Target: a PLD phosphodiesterase domain-containing protein from unclassified Bacteroidota, possibly a single domain of it: MIILYGEELVKELRKHSDNLTERLWIAVPFIGGLQSVRKIIGKNWIENPNVSIRLLTDTDEFNHFNSETIQLIHERGEIKHLSGLHAKIFITDNDCLITSANLTNTAFSKRHEIGIYLDNKASNDTIEVFEEWWKKAEKVSLENLNQLIKKKTTSTEEQSGNHLKTIWVLPSDP

Starting nanobody, numbered sequentially rather than by an antibody scheme: QVQLVESGGGLVQPGRSLRLSCAASGYELPFIYLAWYRQAPGKQRELVASIIGSDIINYADSVKGRFTISRDNGKNTVYLQMNSLKPEDTAVYYCNVKSKYYWGQGTQVTVSS

Modelled complex:
């Protein structure tokens, strides 16, 4: 069990994310821009076709998500929406980081964040929880993503000086 | 379905330049990740350059300072400007969108006296 904070948090995450062979599965409510993601989890997940990519997030928690980052993740893997998700979990192959930090540069460089990297049984239990949530979550299709990006752009142009949450429109009934 | 069409290859003398183009179609959003790879005879395909979004650019060490990757904003077209070409740059060059693992047919670049 390794407690991580400060610079060691991002250093340890990068050590795992630069050497992926199987999966990078992320549960977070907030996601920063492309430069932030590049700094925090590198680029090997983009360029290695053997790495399975999943993002589990809650659109009700997003006031500001980076459209390009979400598009890149959708291009490379799958995105699902789970209402009420507030966990911050980075599954790197068979090891897991549980942390207070979102996938944002602010969290990993400016705030006091803490985390723990898990292996063996604790990592396996965390992966099982992610899989249970993933099964319940609703797929974000390309059509849903396009509509969301359009609505976000329109709202920004119409609401000068005010900030509005993006409304997530899902194509299927529960 | 995604389709990639490369063009601009050819036979050139050392020290000359070529510009490769790749047009991508069949996807509703602009691709965020675009890349050029190359494969010389008897060797594995290697990354030459990649561009993520508009300004996150990466180059293989062997081409830094000589090659420039760029893209047309709002279009799914990527370019590779290849200056100061050397015989070791001889290869088939491939356009790639990594998010869907789609490859073009390749365009041959031959650098020879």
């Amino acid at each position: 069990m390794i407690i991580l904070y400060g610079e060691e948090l991002v250093k340890e995450l990068r050590k795992h994310s630069d050497n992926l062979t199987e999966r990078l599965w992320i549960a977070v409510p907030f996601i920063g821009g492309l430069q932030s993601v590049r700094k925090i989890i590198g680029k090997n997940w983009i360029e290695n076709p053997n790495v399975s990519i999943r993002l589990l997030t809650d659109t009700d928690e997003f006031n500001h998500f980076n459209s390009e980052t979400i598009q890149l993740i959708h291009e490379r893997g799958e995105i699902k929406h789970l209402s009420g998700l507030h966990a911050k979990i980075f599954i790197t192959d068979n090891d897991c980081l549980i942390t207070s930090a979102n996938l944002t540069n602010t969290a990993f460089s400016k705030r006091h964040e803490i985390g723990i990297y898990l292996d063996n049984k604790a990592s396996n239990d965390t992966i099982e929880v992610f899989e249970e949530w993933w099964k319940k979550a609703e797929k974000v299709s390309l059509e849903n993503l396009n509509q969301l990006i359009k609505k976000k752009t329109t709202s920004t142009e119409e609401q000068s000086g005010n900030h509005l949450k993006t409304i997530w429109v899902l194509p299927s009934d529960p | 379905q995604v389709q990639l069409v490369e063009s601009g290859g050819g036979l050139v003398q050392p020290g000359r330049s070529l510009r490769l183009s790749c047009a991508a179609s069949g996807y509703e959003l602009p691709f965020i990740y675009l890349a050029w790879y190359r494969q010389a005879p008897g060797k594995q395909r290697e990354l030459v350059a990649s561009i993520i979004g508009s300004d996150i650019i990466n180059y293989a060490d062997s081409v830094k300072g000589r090659f420039t990757i760029s893209r047309d904003n709002g279009k799914n077209t990527v370019y590779l400007q290849m200056n100061s070409l050397k015989p070791e740059d001889t290869a088939v060059y491939y356009c790639n969108v990594k998010s869907k693992y789609y490859w073009g047919q390749g365009t041959q670049v031959t650098v020879s006296s």

All structures and outcomes here are computed predictions, untested by experiment.

## Candidate 1

Is the binder improved by Leu29Met/Phe31Ser/Ser99Asp?

Result: It appears not; predicted binding worsens sharply. In the parent, CDR1's Leu29 rests against target Gln71, Leu145 and Asn146, and its Phe31 against target Glu75. CDR3's Ser99 meets target Arg76. The candidate has no reliable pose, so losing the aromatic ring cannot be separated from the other replacements.

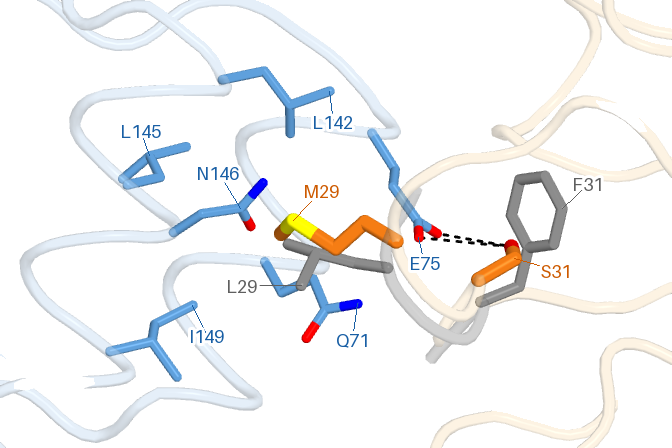
Leu29Met/Phe31Ser near target Gln71, Glu75, Leu145 and Asn146, with old side chains gray, new ones orange and target residues blue. Throughout, dashed lines are the polar contacts of just the one model drawn; the text goes by what most predictions agree on, which may be fewer bonds.

## Candidate 2

Following Tyr27His/Glu28Asp/Ile32Phe, how does the binder compare with the parent?

Result: It is predicted to bind far worse. In the parent's CDR1, Tyr27 touches target Glu75 and Leu142, while Glu28 hydrogen-bonds to target Asn146. Binder Ile32 nestles among target Leu34, Glu68, Gln71, Leu72 and Glu75. Phenylalanine may be too bulky there, but no dependable placement emerges to show it.

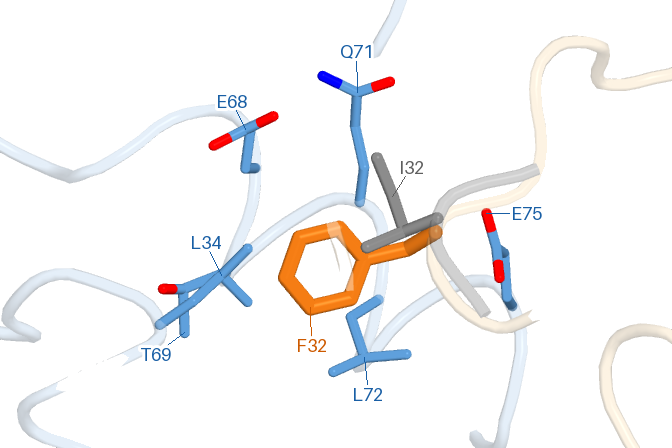
Ile32Phe, laid onto the parent's pose, among target Leu34, Glu68, Gln71, Leu72 and Glu75.

## Candidate 3

What would you expect from Tyr27Leu/Ser99Arg?

Result: Expect much weaker binding. The binder gives up the ring beside target Glu75 and Leu142, and puts a long, positive side chain where serine met target Arg76. Crowding or repulsion is plausible, though the model cannot place this candidate with confidence.

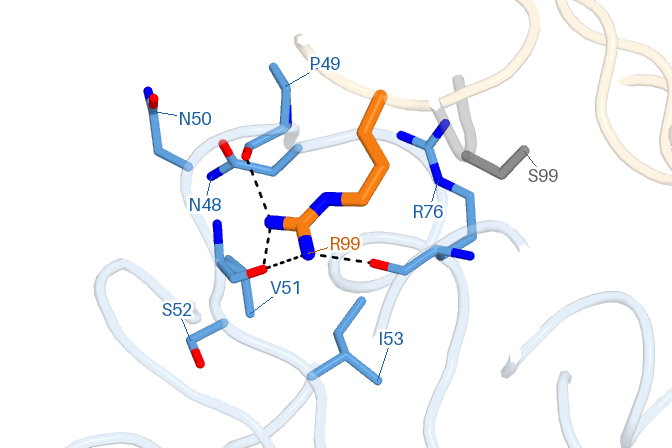
Ser99Arg near target Asn48, Pro49, Val51 and Arg76.

## Candidate 4

Which direction does binding move with Tyr101Arg?

Result: Nowhere; the prediction stays about flat, and the parent is retained. Neither side chain at this CDR3 position keeps a steady hold on the target, which probably explains why the added charge matters little.

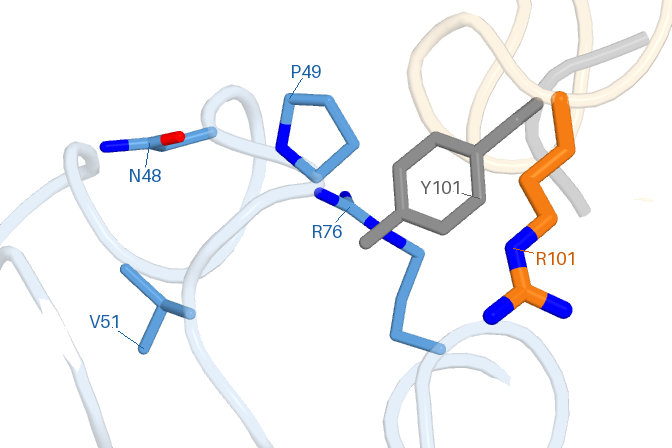
Tyr101Arg with target Asn48, Pro49, Val51 and Arg76.

## Candidate 5

Does Leu29His/Pro30Lys/Ile32Val improve the binder?

Result: Apparently not; modelled binding falls steeply, and the pose becomes uncertain. The parent's Pro30 only grazes target Gln71 and Glu75, but its Leu29 and Ile32 both lean on the helix bearing them. Making one more polar and shortening the other could loosen that fit, though lysine may contribute too.

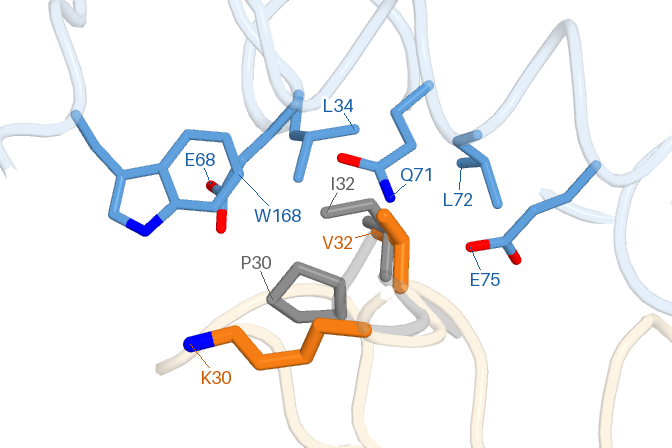
Ile32Val/Pro30Lys near target Leu34, Gln71, Leu72 and Glu75.

## Candidate 6

After Tyr27Met/Ser99Gln/Lys100Tyr, how does binding compare with the parent's?

Result: It is predicted to be far weaker, with no trustworthy pose. The parent's Lys100 has no lasting target contact, so suspicion falls more on the lost ring near target Leu142 or the longer side chain near target Arg76. Glutamine is neutral, so charge at binder position 99 cannot be a general explanation.

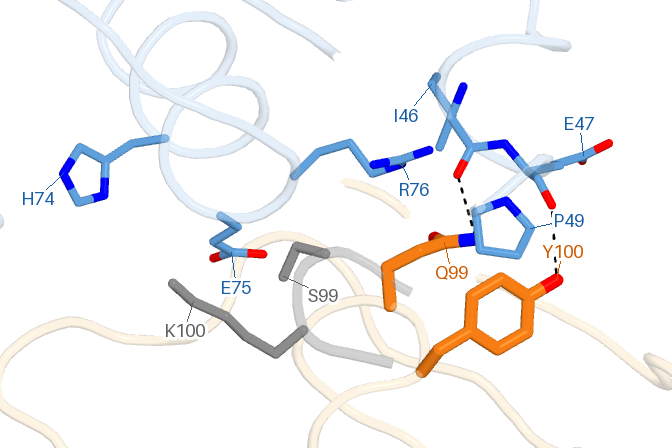
Ser99Gln/Lys100Tyr near target Glu47, Pro49, Glu75 and Arg76.

## Candidate 7

What should we expect from Ser54Ala/Tyr101Asp?

Result: Expect roughly unchanged binding; the parent stays. Neither binder position, in CDR2 and CDR3 respectively, steadily touches the target before or after. Elsewhere, binder Lys100 gains contact with target Glu75, while binder Tyr33 loses its backbone hydrogen bond to that residue. Position 101 seems tolerant of either charge.

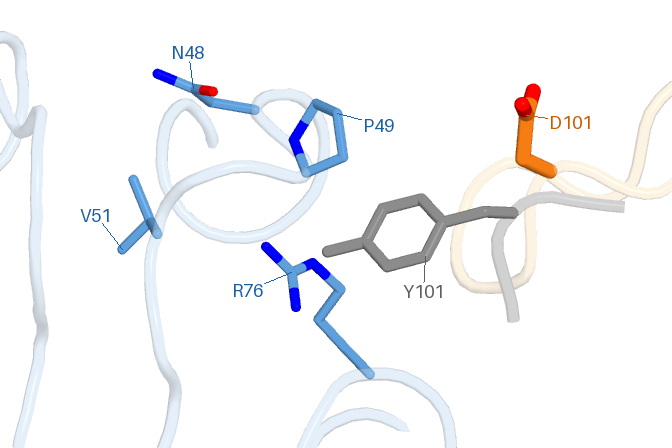
Tyr101Asp with target Asn48, Pro49, Val51 and Arg76.

## Candidate 8

Which way does binding move with Tyr33His/Lys98Tyr/Ser99Lys?

Result: Steeply downward, in the prediction. The parent's Tyr33, in CDR1, lies against target Ile46 and Glu47, and its Lys98 makes no steady contact. Histidine would cover less of that surface, and lysine again enlarges binder position 99 near target Arg76. Without a credible pose, the cause remains open.

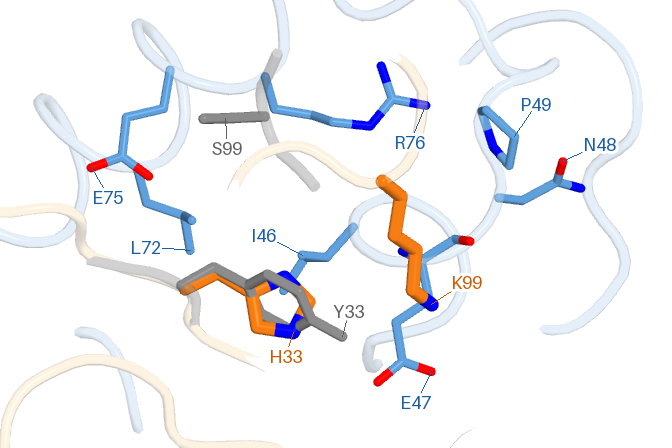
Ser99Lys/Tyr33His, laid onto the parent's pose, near target Ile46, Glu47, Glu75 and Arg76.

## Candidate 9

Is the binder improved by Tyr27Phe/Ile32Pro?

Result: It appears not; predicted binding is far poorer, and no convincing pose is found. Phenylalanine keeps the ring that meets target Leu142 and drops only a hydroxyl. Proline is more drastic: it reshapes the side chain facing target Leu34 and Leu72 and lacks a backbone NH, endangering the bond to target Glu75. It is the likelier cause, though not isolated.

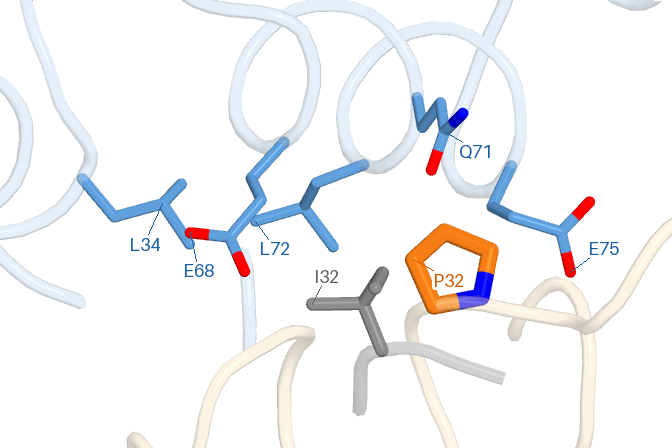
Ile32Pro among target Leu34, Glu68, Gln71, Leu72 and Glu75.

## Candidate 10

Following Leu29Gly, how does the binder compare with the parent?

Result: It is predicted to bind far worse. This replacement alone is enough to leave the pose unresolved. Glycine removes the side chain that touches target Gln71, Leu145 and Asn146, and may make CDR1 floppier. Methionine and histidine also appeared here in much weaker candidates, suggesting that leucine's branched, nonpolar shape matters.

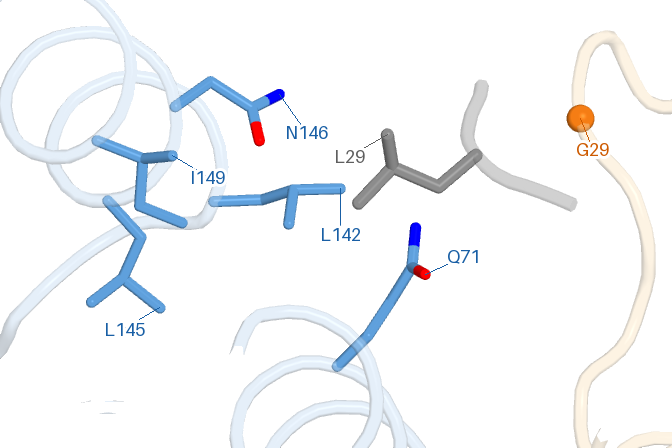
Leu29Gly beside target Gln71, Leu145 and Asn146.

## Candidate 11

What would you expect if Asn58Asp were applied?

Result: Expect stronger binding; this becomes the parent. In CDR2, asparagine simply rests against target Lys43. Aspartate keeps that contact and adds a salt bridge with target Arg38, while binder Pro30 gains a backbone hydrogen bond to target Gln71. The likely benefit is a negative charge facing a basic patch, with almost no change in size.

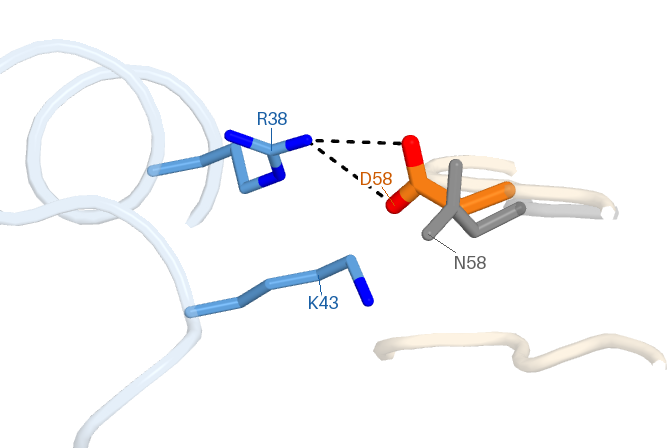
Asn58Asp with target Arg38 and Lys43.

## Candidate 12

Which direction does binding move with Asp58Thr/Ser99Lys?

Result: Sharply downward, by prediction. Binder Thr58 hydrogen-bonds to target Lys43, but the salt bridge with target Arg38 is gone. Binder Lys99 lies against target Glu75, whereas serine only brushed target Ile46, Glu47, Pro49 and Arg76. Binder Pro30 also loses its bond to target Gln71, and binder Lys100 leaves target Pro49. Either replacement could be responsible.

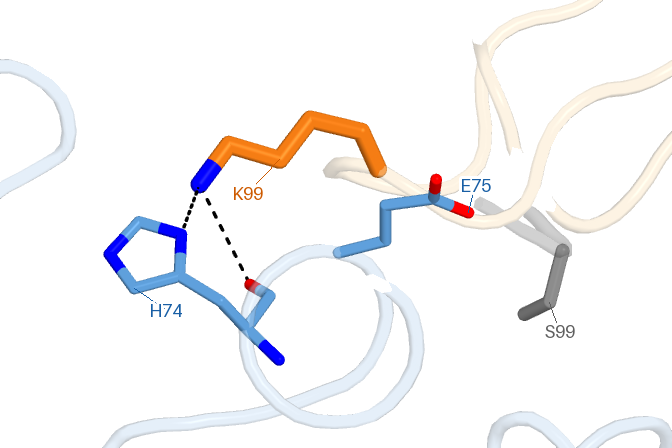
Ser99Lys near target His74 and Glu75, with the parent laid onto the new pose.

## Candidate 13

Does Leu29Glu/Ile52Leu/Asp58Asn improve the binder?

Result: Apparently not; modelled binding drops heavily, with no reliable placement. Glutamate puts a charge where leucine met target Gln71 and Asn146, and asparagine gives up the charge facing target Arg38. CDR2's Ile52, which touches target Leu34, changes its branching. The starting binder had a pose with Asn58, so that reversal alone is unlikely to explain the loss.

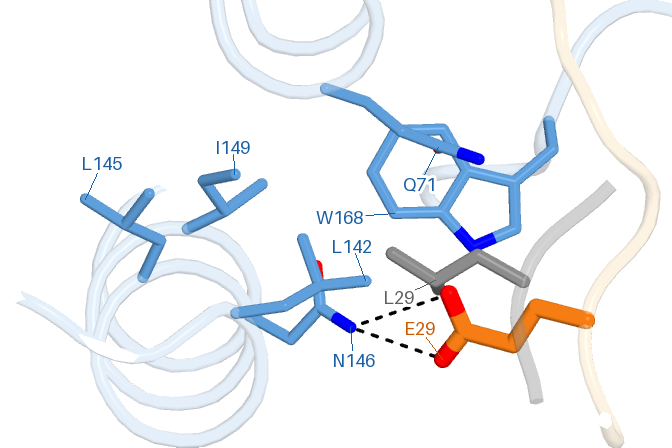
Leu29Glu near target Gln71, Leu142, Leu145 and Asn146.

## Candidate 14

Following Ile52Val/Lys98Gly/Lys100Arg, how does the binder compare with the parent?

Result: It is predicted to bind better, and all three replacements carry forward. Binder Val52 keeps the contact with target Leu34. Binder Lys98 rested on target Glu75 in this parent, whereas glycine scarcely reaches it. Binder Arg100 keeps lysine's contact with target Pro49, lies against target Arg76, and hydrogen-bonds to the backbone of both.

Arginine's ability to donate several hydrogen bonds may outweigh the like charge nearby, and glycine may give CDR3 room, but neither is tested alone. The predicted gain comes despite binder Tyr33 losing a hydrogen bond to target Glu47 and binder Ile56 losing contact with target Arg38.

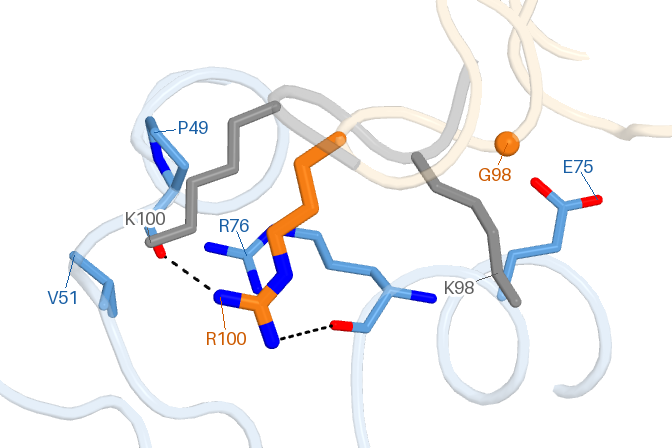
Lys100Arg/Lys98Gly near target Pro49, Val51, Glu75 and Arg76.

## Candidate 15

What would you expect from Pro30Ile/Leu34Met?

Result: Expect stronger binding; both replacements are kept. In this parent, Pro30 only skims target Gln71 and Glu75, whereas Ile30 makes a backbone hydrogen bond to Gln71. Binder position 34 has no steady target contact with either side chain.

Binder Tyr33 regains its bond to target Glu47, and binder Arg100 bonds to the backbone of target Trp45. Binder Phe31 and Arg100 stop resting on target Glu75 and Pro49, respectively. CDR1 may be settling differently, but the contacts do not reveal which replacement helps.

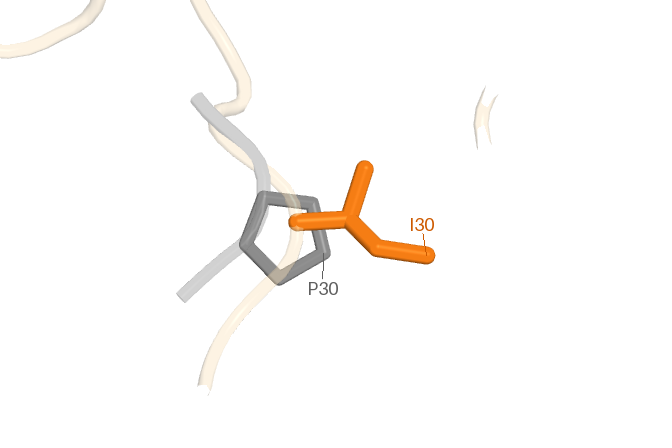
Pro30Ile, with no target residue close enough to be drawn.

## What the predictions favor

The best design carries Pro30Ile/Leu34Met/Ile52Val/Asn58Asp/Lys98Gly/Lys100Arg. It has a confidently modelled interface and is predicted to bind far better than the starting nanobody.

Final sequence: QVQLVESGGGLVQPGRSLRLSCAASGYELIFIYMAWYRQAPGKQRELVASIVGSDIIDYADSVKGRFTISRDNGKNTVYLQMNSLKPEDTAVYYCNVGSRYYWGQGTQVTVSS

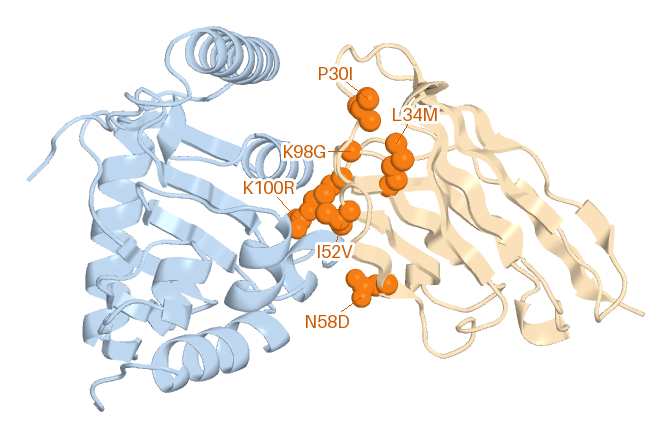
The final complex, with the target pale blue, the binder pale orange and side chains that differ from the start as orange spheres.

The predictions favor nonpolar side chains against the target's helices: Ile32 among target Leu34, Gln71, Leu72 and Glu75, and Leu29 against target Gln71 and Asn146. Binder Val52 and Ile56 add cover around target Leu34. Tyrosine suits binder position 27, beside target Leu142, and position 33, where it meets target Ile46 and hydrogen-bonds to target Glu47.

The polar surfaces favor specific partners. Binder Asp58, the only predicted gain traced to one replacement, ends up in salt bridges with target Arg38 and Lys43. Binder Arg100 bonds to the backbone of target Trp45, Asn48, Val51 and Arg76, while binder Asn96 and the backbone of binder Gly98 also bond to that arginine.

The predictions argue against stripping the side chain from binder position 29 or neutralizing position 58. They also discourage enlarging Ser99 or replacing Tyr27, Ile32 or Tyr33, although those changes were only tried alongside others. Binder positions 54 and 101 appear to tolerate change while offering little gain.